Interviewer: One isoleucine catches my eye on this target: a greasy side chain in a loop, with acidic residues on the surface around it. The target is a VCBS repeat-containing protein from Flavobacterium, and the binder is a 63-residue minibinder that meets it with two helices.

Target sequence: MKIFFLSLMIFFSCHCYCQKNIEFHQKDQTQIKIKVVNNFEKLEITNSKNTKTQNIDYIETSITDKEMHFVTEDYNFDGYKDFAVYRTDDGMGVYTIYQIFIYNPANQQFKKLKMPLNYNPECDEFCDVQINKKRKTFQSSCRGGAKWHTDIWKFDKKQNLILTKK

Starting binder: DFRRDYRQHLEQFRDQRPRIIRRFERAAPPGDRAAERHLRDILERYYEQFLRRVRRALEEALQ

In silico complex, binder last:
Amino acid sequence: MKIFFLSLMIFFSCHCYCQKNIEFHQKDQTQIKIKVVNNFEKLEITNSKNTKTQNIDYIETSITDKEMHFVTEDYNFDGYKDFAVYRTDDGMGVYTIYQIFIYNPANQQFKKLKMPLNYNPECDEFCDVQINKKRKTFQSSCRGGAKWHTDIWKFDKKQNLILTKK
Amino acid sequence: DFRRDYRQHLEQFRDQRPRIIRRFERAAPPGDRAAERHLRDILERYYEQFLRRVRRALEEALQ
């Protein structure tokens, strides 16, 4: 009597995501490490000053398979590196949408920059963001119909985000 | 903690939805049925993304 061994082949629909590690130094020599998890759905952030891990798991990602991009920049002009993640808009695909995270050197944490809506900005998001180092501003440009709109943002002396007049 | 994670995902979804709608309203002429169908599809996909994130948070909490 032959014993028939059925080899159970389990086909896992495993999508192997290449995990990215992003590393940079702050001006005070603090090393920042960012582990990108699940295609930017989560960022695990560590630093060389302490043992705390910051988890950011609320990043808005594309639902139309737009590529997520990462950039470091000094958005509040305090000399420390901040970061943003950005992607092409899922809707009409005309401009990119930025999510900006500001570094706090007192606790080595990043905080998502909220747009203050009390200024009635032209754009509902930070779009096509460009920095002006000389003016210490950043602009956000979006399109409504055929017309482009630009908001110019600045941090005041208390580090609050304010909308400037065009 | 699952309850904290769920609340964060729910708040993100609630904040995100009106921003998506306003972007479409700015970009599409009134009465454009193709744009309206596209908006509806986009909103459904964002809701599905929210649900997947909640499921993942629950699975992580049950480990």

Designer: That isoleucine is Ile63. Near it are Glu60 and Asp90 in loops and Glu41 in a strand, so the site offers a small nonpolar patch amid negative charge. Everything here is computed, not measured: the structures are models, and each change in binding reflects how a structure prediction model scores that mutant's interface.

Interviewer: Start with Arg53Leu. Arg53, on the binder's second helix, packs against the target's Glu41 and hydrogen-bonds to Thr61 and to the backbone of Ile59. After Arg53Leu, how well does this binder bind?

Designer: Probably much less well than before, so the starting design stays the best design so far. The model finds no placement it trusts, which leaves no new contacts to read. A likely reason is that leucine has neither the charge to suit Glu41 nor the polarity to hydrogen-bond with Thr61.

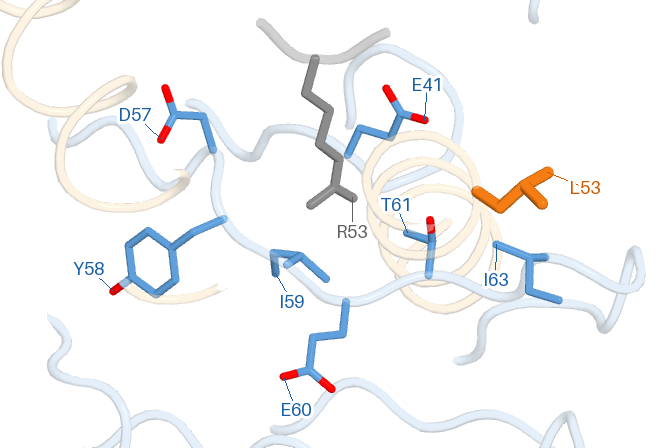
Arg53Leu laid onto the earlier design's pose, with the old side chain gray, the new one orange and target residues, including Glu41, Ile59 and Thr61, blue. Throughout, dashed lines are the polar contacts of just the one model drawn; only those that persist from model to model count as bonds in the text.

Interviewer: Next, Arg26Glu + Arg56Tyr. On the first helix, Arg26 forms a salt bridge with the target's Asp124, a side-chain hydrogen bond to the backbone of Glu122 and a backbone-to-backbone one with Gly145. On the second, Arg56 pairs with Glu41. Would this mutant be a stronger or a weaker candidate for binding the target?

Designer: Much weaker, by the prediction, and neither edit is kept. Again no reliable pose emerges. Arg26Glu puts a negative charge where a positive one had faced Asp124, so repulsion may contribute, but the two edits can't be separated here.

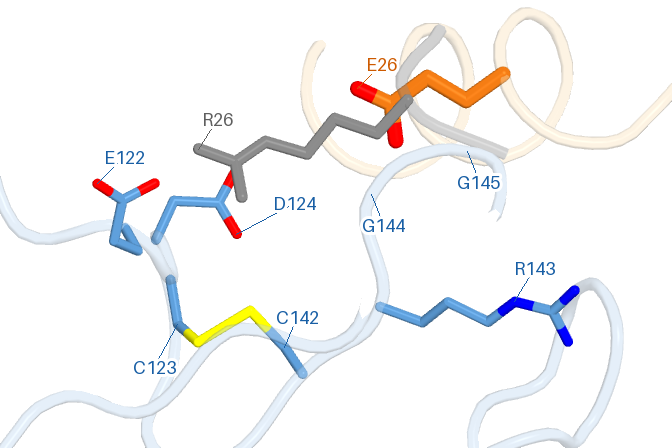
Arg26Glu, shown with target residues Glu122, Asp124 and Gly145.

Interviewer: Now three edits on the first helix: Gln12Asp + Arg19Lys + Phe24Ser. Gln12 packs on the target's Tyr58 and Glu60 and hydrogen-bonds to Tyr58's backbone. Arg19 forms salt bridges with Glu60 and Glu125, and Phe24 packs on Gly91. Say we engineered all three into the binder. Gain, loss, or no real change in binding?

Designer: A large predicted loss, so the best design so far is unchanged. The model can't place this mutant with confidence either. Gln12Asp brings a negative charge near Glu60, and Phe24Ser gives up a large aromatic side chain. Either could hurt, but the result doesn't say which edit matters.

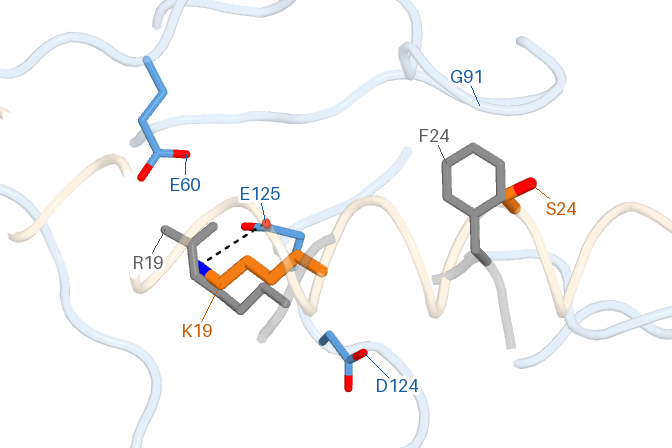
Arg19Lys and Phe24Ser, shown with target residues Glu60, Gly91, Asp124 and Glu125.

Interviewer: Another triple: Gln12Pro + Arg23Trp + Arg56Tyr. Gln12 and Arg56 have the contacts already described. Arg23, on the first helix, forms salt bridges with the target's Asp89 and Glu125 and packs on Tyr95 and Ile97, though it also lies near the like-charged Arg87. After these edits, how well does the binder bind?

Designer: Probably far less well than before, and the starting design carries on. There is no dependable pose to interpret. Tryptophan can't replace arginine's charge beside Asp89 and Glu125, and proline is a poor fit within a helix, but the blame can't be divided among the three.

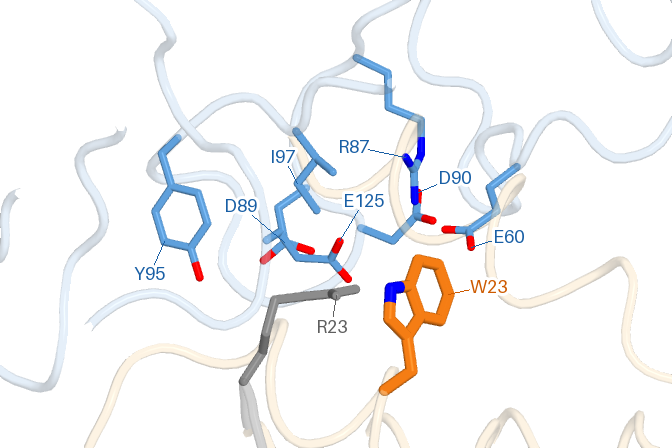
Arg23Trp laid onto the earlier design's pose, with target residues Arg87, Asp89, Tyr95 and Glu125.

Interviewer: Then a single edit, Arg45Leu. Arg45 is on the second helix and packs against the target's Ile63. Would the mutant be a stronger or a weaker candidate?

Designer: Stronger, it seems from the prediction, so Leu45 is kept and this becomes the best design so far. Leu45 packs on Ile63 just as the arginine did. The likely gain is a better match, since a nonpolar side chain suits a nonpolar neighbor.

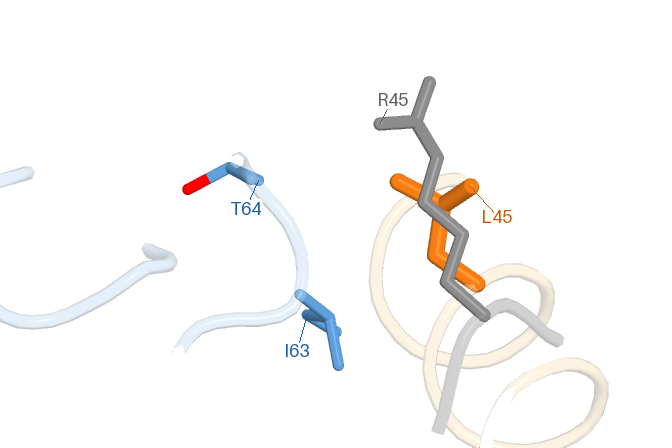
Arg45Leu, shown with target residues Ile63 and Thr64.

Interviewer: With Leu45 in place, consider Gln8Glu. Gln8 is on the first helix and packs on the target's Tyr58. Gain, loss, or no real change in binding?

Designer: No real change is predicted, and Gln8 stays. Glu8 packs on Tyr58 as well. The two side chains are similar in size, which may be why the added charge makes little difference here.

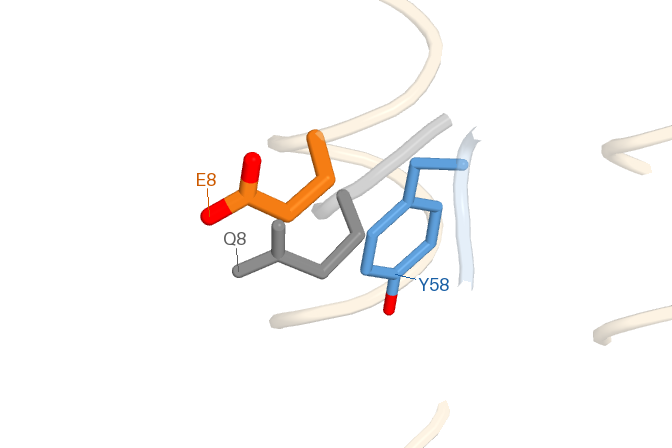
Gln8Glu, shown with target residue Tyr58.

Interviewer: Next come Asp5Ala + Gln16Arg + Ala27Leu, all on the first helix. Asp5 hydrogen-bonds to the target's Tyr58, Gln16 packs on Glu60, and Ala27 packs on Met92. How well does this binder bind afterward?

Designer: Probably better than before. All three edits are kept, giving a new best design so far. Ala5 has no lasting contact. Arg16 forms salt bridges with Glu60 and Asp90, hydrogen-bonds to Thr61's backbone and packs on Ile63, despite sitting near Arg87. Leu27 reaches Met92 and Arg143. Elsewhere, Gln49 gains a hydrogen bond to Ser62's backbone, while Leu45 loses its packing on Ile63. Arg16's positive charge between two acids is a plausible source of the gain, but this mutant doesn't isolate it.

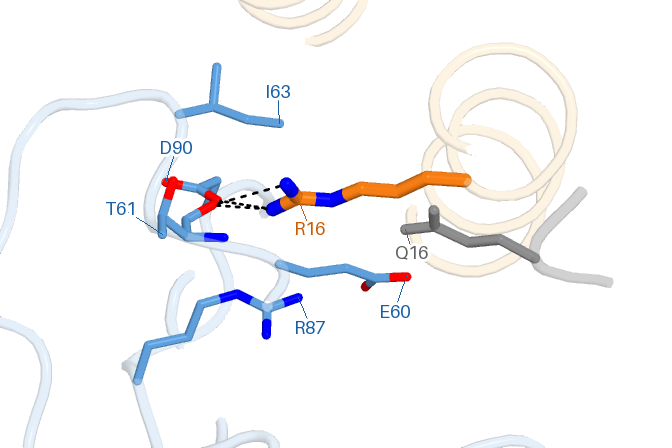
Gln16Arg, shown with target residues Glu60, Thr61, Ile63, Arg87 and Asp90.

Interviewer: Back to position 8, with Gln8His. In this newer design, Gln8 only grazes the target's Asp57 and Tyr58. Would the mutant be a stronger or a weaker candidate?

Designer: Neither; the prediction makes it equivalent, and Gln8 remains. His8 does pack on Asp57 and Tyr58 and hydrogen-bonds to Asp57's backbone. The contacts don't explain why that brings no benefit.

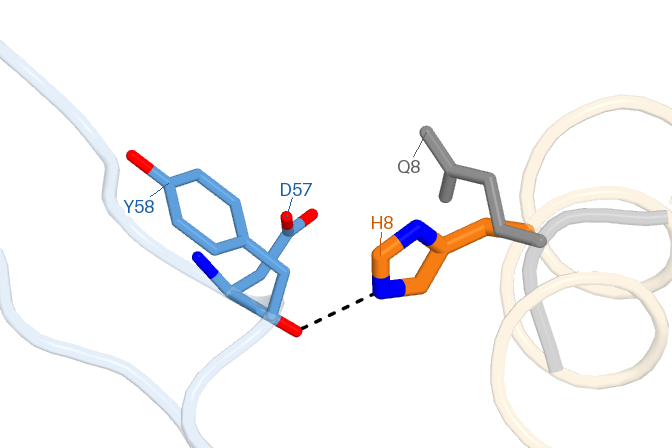
Gln8His, shown with target residues Asp57 and Tyr58.

Interviewer: Now Gln8Glu + Gln49Arg. Gln8 has the same light touch, and Gln49, on the second helix, hydrogen-bonds to the backbone of the target's Ser62. Say we engineered both. Gain, loss, or no real change?

Designer: A predicted loss, so neither is kept. Glu8 has no steady contact. Arg49 packs on Ile63 and hydrogen-bonds to Thr61 and to the backbones of Thr61 and Ser62. Meanwhile, Gln12 loses its hydrogen bond to Tyr58's backbone, and Arg53 loses its packing on Glu41 and its hydrogen bond to Thr61. Those losses may outweigh the new contacts. Gln8Glu alone looked neutral in an earlier design, which casts some suspicion on Gln49Arg without proving it.

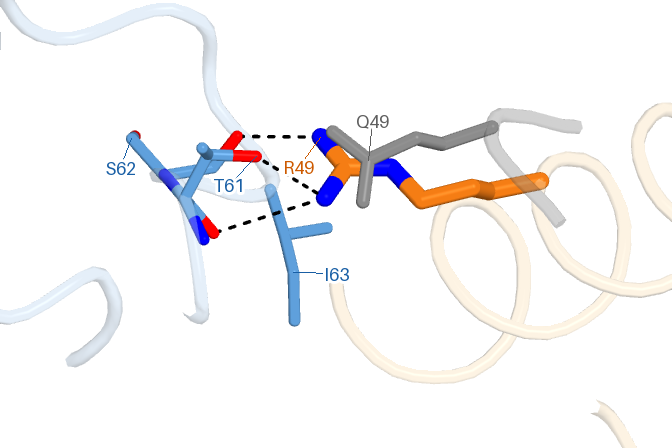
Gln49Arg, shown with target residues Thr61, Ser62 and Ile63.

Interviewer: Let's revisit Arg53Leu in this improved background. Arg53 now has a salt bridge with the target's Glu41, packs on it, and hydrogen-bonds to Thr61. How well does the binder bind after the edit?

Designer: Probably far less well than before, so Arg53 stays. The model can't settle on a trustworthy pose. As in the starting design, the likely cost is losing a charged, polar side chain beside Glu41 and Thr61.

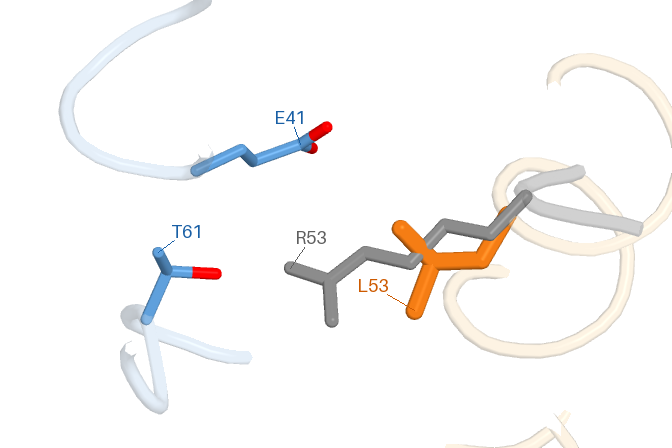
Arg53Leu laid onto the earlier design's pose, with target residues Glu41 and Thr61.

Interviewer: Pro18Ala is different: Pro18 is on the first helix but has no steady contact with the target. Would this mutant be a stronger or a weaker candidate?

Designer: Stronger, it seems from the prediction. Ala18 is kept, making a new best design so far. It doesn't touch the target either, but nearby contacts shift: His9 packs on Tyr58 and His38 hydrogen-bonds to Asp90's backbone, while Ile20 leaves Ile63. Alanine suits a helix better than proline does, so the benefit may come through the binder's own shape.

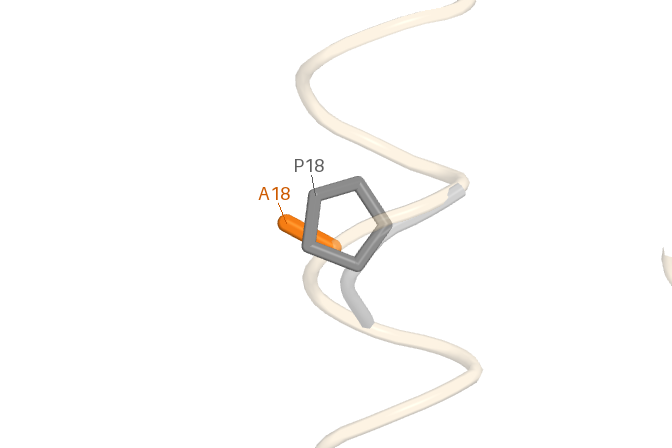
Pro18Ala, with no target residue close enough to be drawn.

Interviewer: And Arg53Leu in the Ala18 design? Here Arg53 packs on and forms a salt bridge with the target's Glu41, and hydrogen-bonds to Thr61 and Ile59's backbone. Gain, loss, or no real change?

Designer: A large predicted loss; Arg53 is retained. This time there are contacts to read: Leu53 has only a faint touch on Glu41. Leu45 and Gln49 gain packing on Ile63, but His9 loses Tyr58, Arg16 loses its packing on Ile63, and Arg26 loses its backbone-to-backbone hydrogen bond with Gly145. The extra nonpolar packing evidently doesn't make up for the missing charge and hydrogen bonds.

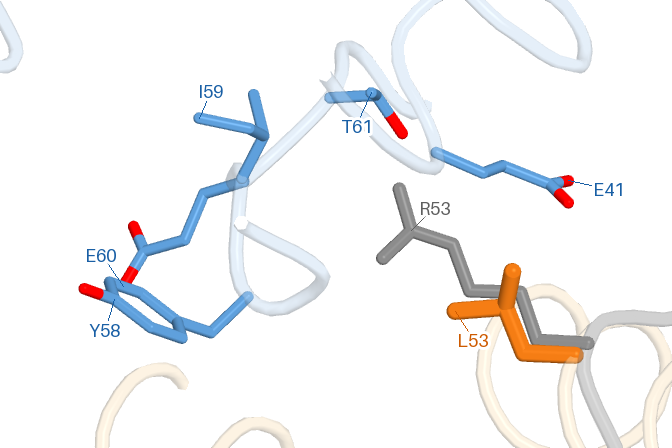
Arg53Leu, shown with target residues Glu41, Ile59, Glu60 and Thr61.

Interviewer: Next, Glu36Asp + Tyr46His, both on the second helix. Glu36 has no steady target contact, while Tyr46 packs on the target's Ile63. After these edits, how well does the binder bind?

Designer: Probably better than before, so both are kept in a new best design so far. Asp36 still makes no steady contact, and His46 packs on Ile63 as tyrosine did. Gln12 also gains packing on Glu60. These contacts don't really explain the improvement, and the two edits aren't separated.

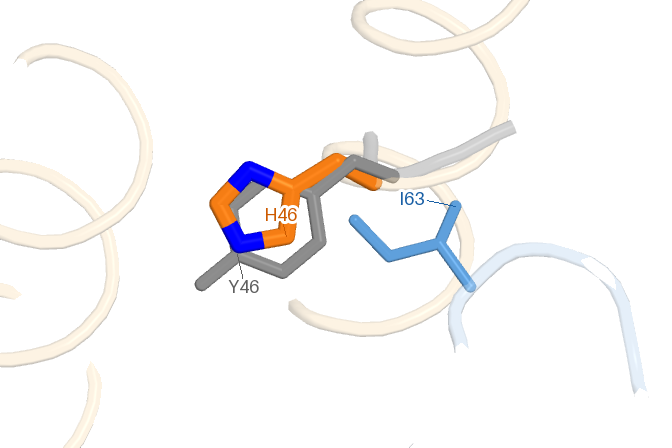
Tyr46His, shown with target residue Ile63.

Interviewer: Now Arg16Gln, which restores the starting residue. Arg16 has salt bridges with the target's Glu60 and Asp90, a hydrogen bond to Thr61's backbone and packing on Glu60 and Ile63. Would this mutant be stronger or weaker?

Designer: Weaker, according to the prediction, and Arg16 stays. Gln16 only packs on Glu60. Glutamine is polar but uncharged, so losing both salt bridges is the likely cause.

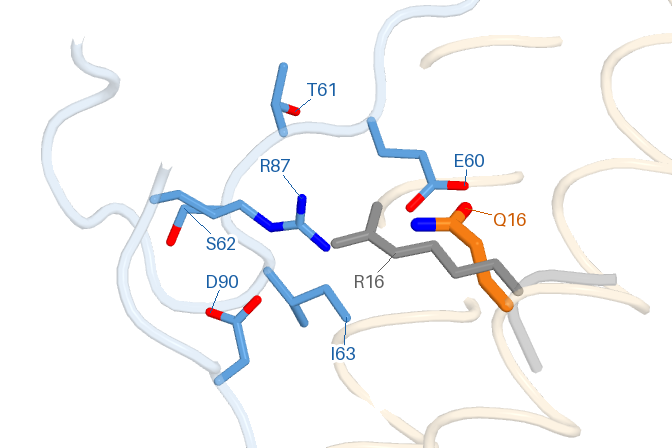
Arg16Gln, shown with target residues Glu60, Thr61, Ile63 and Asp90.

Interviewer: What about Ile42Arg? Ile42, on the second helix, packs on the target's Asp90. Say we engineered that into the binder. Gain, loss, or no real change?

Designer: A large predicted loss, so Ile42 remains. Yet Arg42 packs on Ile63 and Thr64 and hydrogen-bonds to Asp90's backbone. Elsewhere, Leu27 and Leu45 gain packing, while Gln8 and His9 leave Tyr58 and Arg16 leaves Ile63. The contacts don't settle the reason, though a bulky charge may fit poorly where a nonpolar side chain had been.

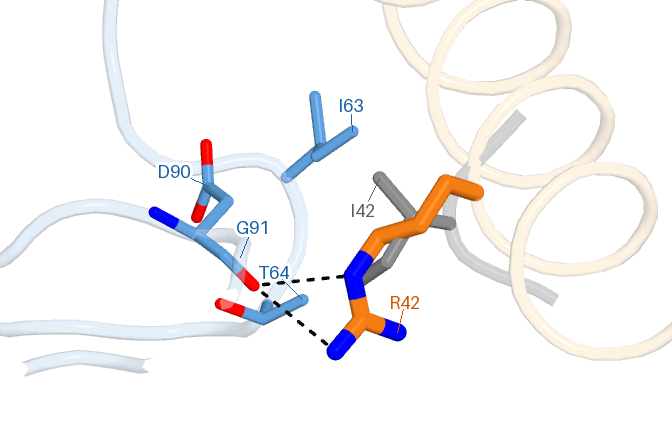
Ile42Arg, shown with target residues Ile63, Thr64 and Asp90.

Interviewer: Position 16 again, with Arg16Phe. The arginine has the same salt bridges, hydrogen bond and packing as before. How well does the mutant bind?

Designer: Probably far less well than before; Arg16 stays. Phe16 keeps the packing on Glu60 and Ile63 but loses the salt bridges and the hydrogen bond to Thr61's backbone. Its aromatic bulk can't replace a positive charge between Glu60 and Asp90.

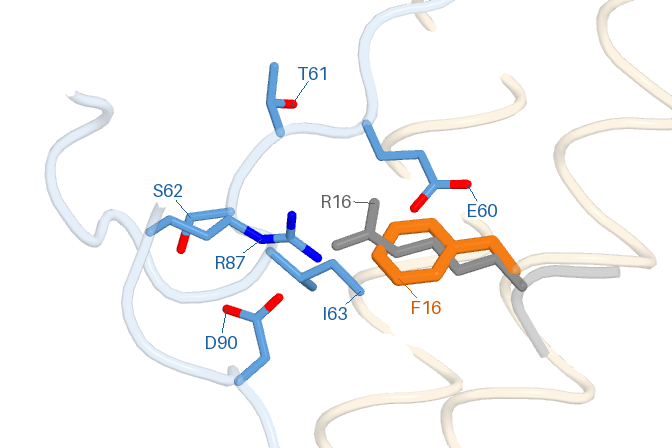
Arg16Phe, shown with target residues Glu60, Thr61, Ile63 and Asp90.

Interviewer: Then Gln12Leu + Arg16Gln. Gln12 packs on the target's Tyr58 and Glu60 and hydrogen-bonds to Tyr58's backbone; Arg16 is as described. Would this be a stronger or a weaker candidate?

Designer: Weaker, it seems from the prediction, and neither edit is kept. Leu12 holds its packing but loses the hydrogen bond, and Gln16 only packs on Glu60. Arg16Gln alone was also predicted to weaken binding, so the lost charge probably contributes. The effect of Gln12Leu remains unclear.

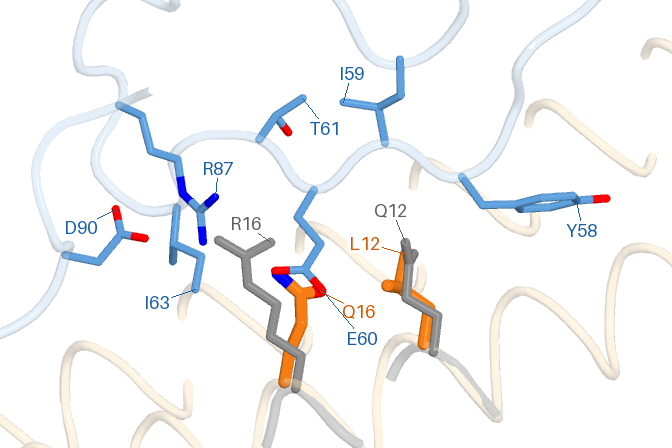
Arg16Gln and Gln12Leu, shown with target residues Tyr58, Glu60, Thr61 and Asp90.

Interviewer: And Gln12Leu + Arg16Lys + Arg22Ile? Gln12 and Arg16 are as before, and Arg22, on the first helix, has a salt bridge with the target's Asp124. Gain, loss, or no real change?

Designer: A large predicted loss, so the best design so far stands. Leu12 keeps only its packing. Lys16 packs on Glu60 and hydrogen-bonds to Thr61's backbone, but the salt bridges with Glu60 and Asp90 are gone. Ile22 hardly meets Asp124, where an uncharged side chain can't form a salt bridge. The three contributions can't be separated.

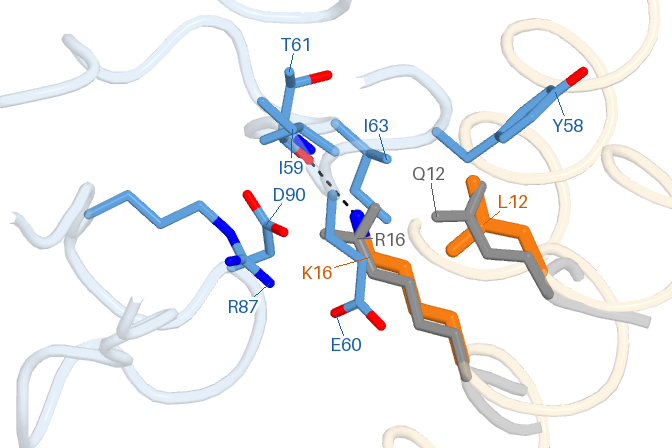
Arg16Lys and Gln12Leu, shown with target residues Tyr58, Glu60, Thr61 and Asp90.

Interviewer: So which design comes out best?

Designer: The one carrying Asp5Ala, Gln16Arg, Pro18Ala, Ala27Leu, Glu36Asp, Arg45Leu and Tyr46His. It is predicted to bind far better than the starting design, with a confidently modelled interface, though whether it really binds is unknown.

Final binder: DFRRAYRQHLEQFRDRRARIIRRFERLAPPGDRAADRHLRDILELHYEQFLRRVRRALEEALQ

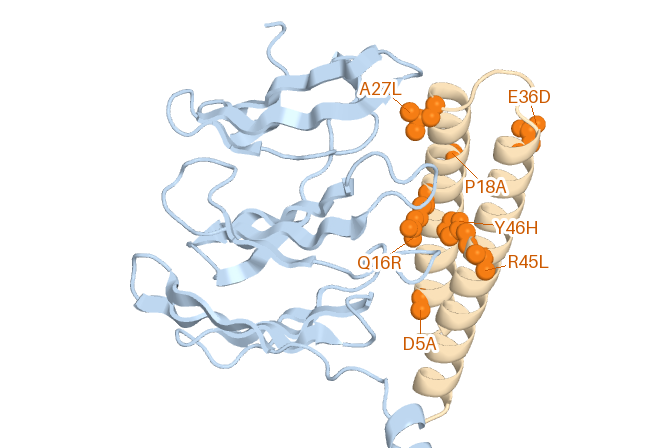
The whole final complex, with the target pale blue, the binder pale orange and the side chains that differ from the start shown as orange spheres.

Interviewer: What, then, does this target want from a binder?

Designer: The predictions favor positive charge facing the acids. Arg53 is the clearest case: leucine there was predicted to be far worse in three backgrounds. Arg16 comes next, beside Glu60 and Asp90, where glutamine alone looked worse and phenylalanine much worse. Lysine was tried only alongside other edits. Arg19, Arg22, Arg23, Arg26 and Arg56 also face acids, so keeping them is sensible, but their individual importance is untested.

Around Ile63, the predictions favor leucine at 45. Histidine at 46 came with Asp36, so its own value is uncertain. Ile42, which packs on Asp90, should stay nonpolar rather than become arginine. Leu27 reaches Met92 and Arg143, but arrived with other edits. Away from the target, alanine is favored over proline at 18.

Position 8 is forgiving, as glutamate and histidine each looked neutral alone. Gln12 and Gln49 are better left alone until single edits clarify their roles. Above all, avoid trading the arginines at 16 and 53 for uncharged side chains, and don't judge a mutant by its number of contacts: Ile42Arg gained several and was still predicted to be far worse.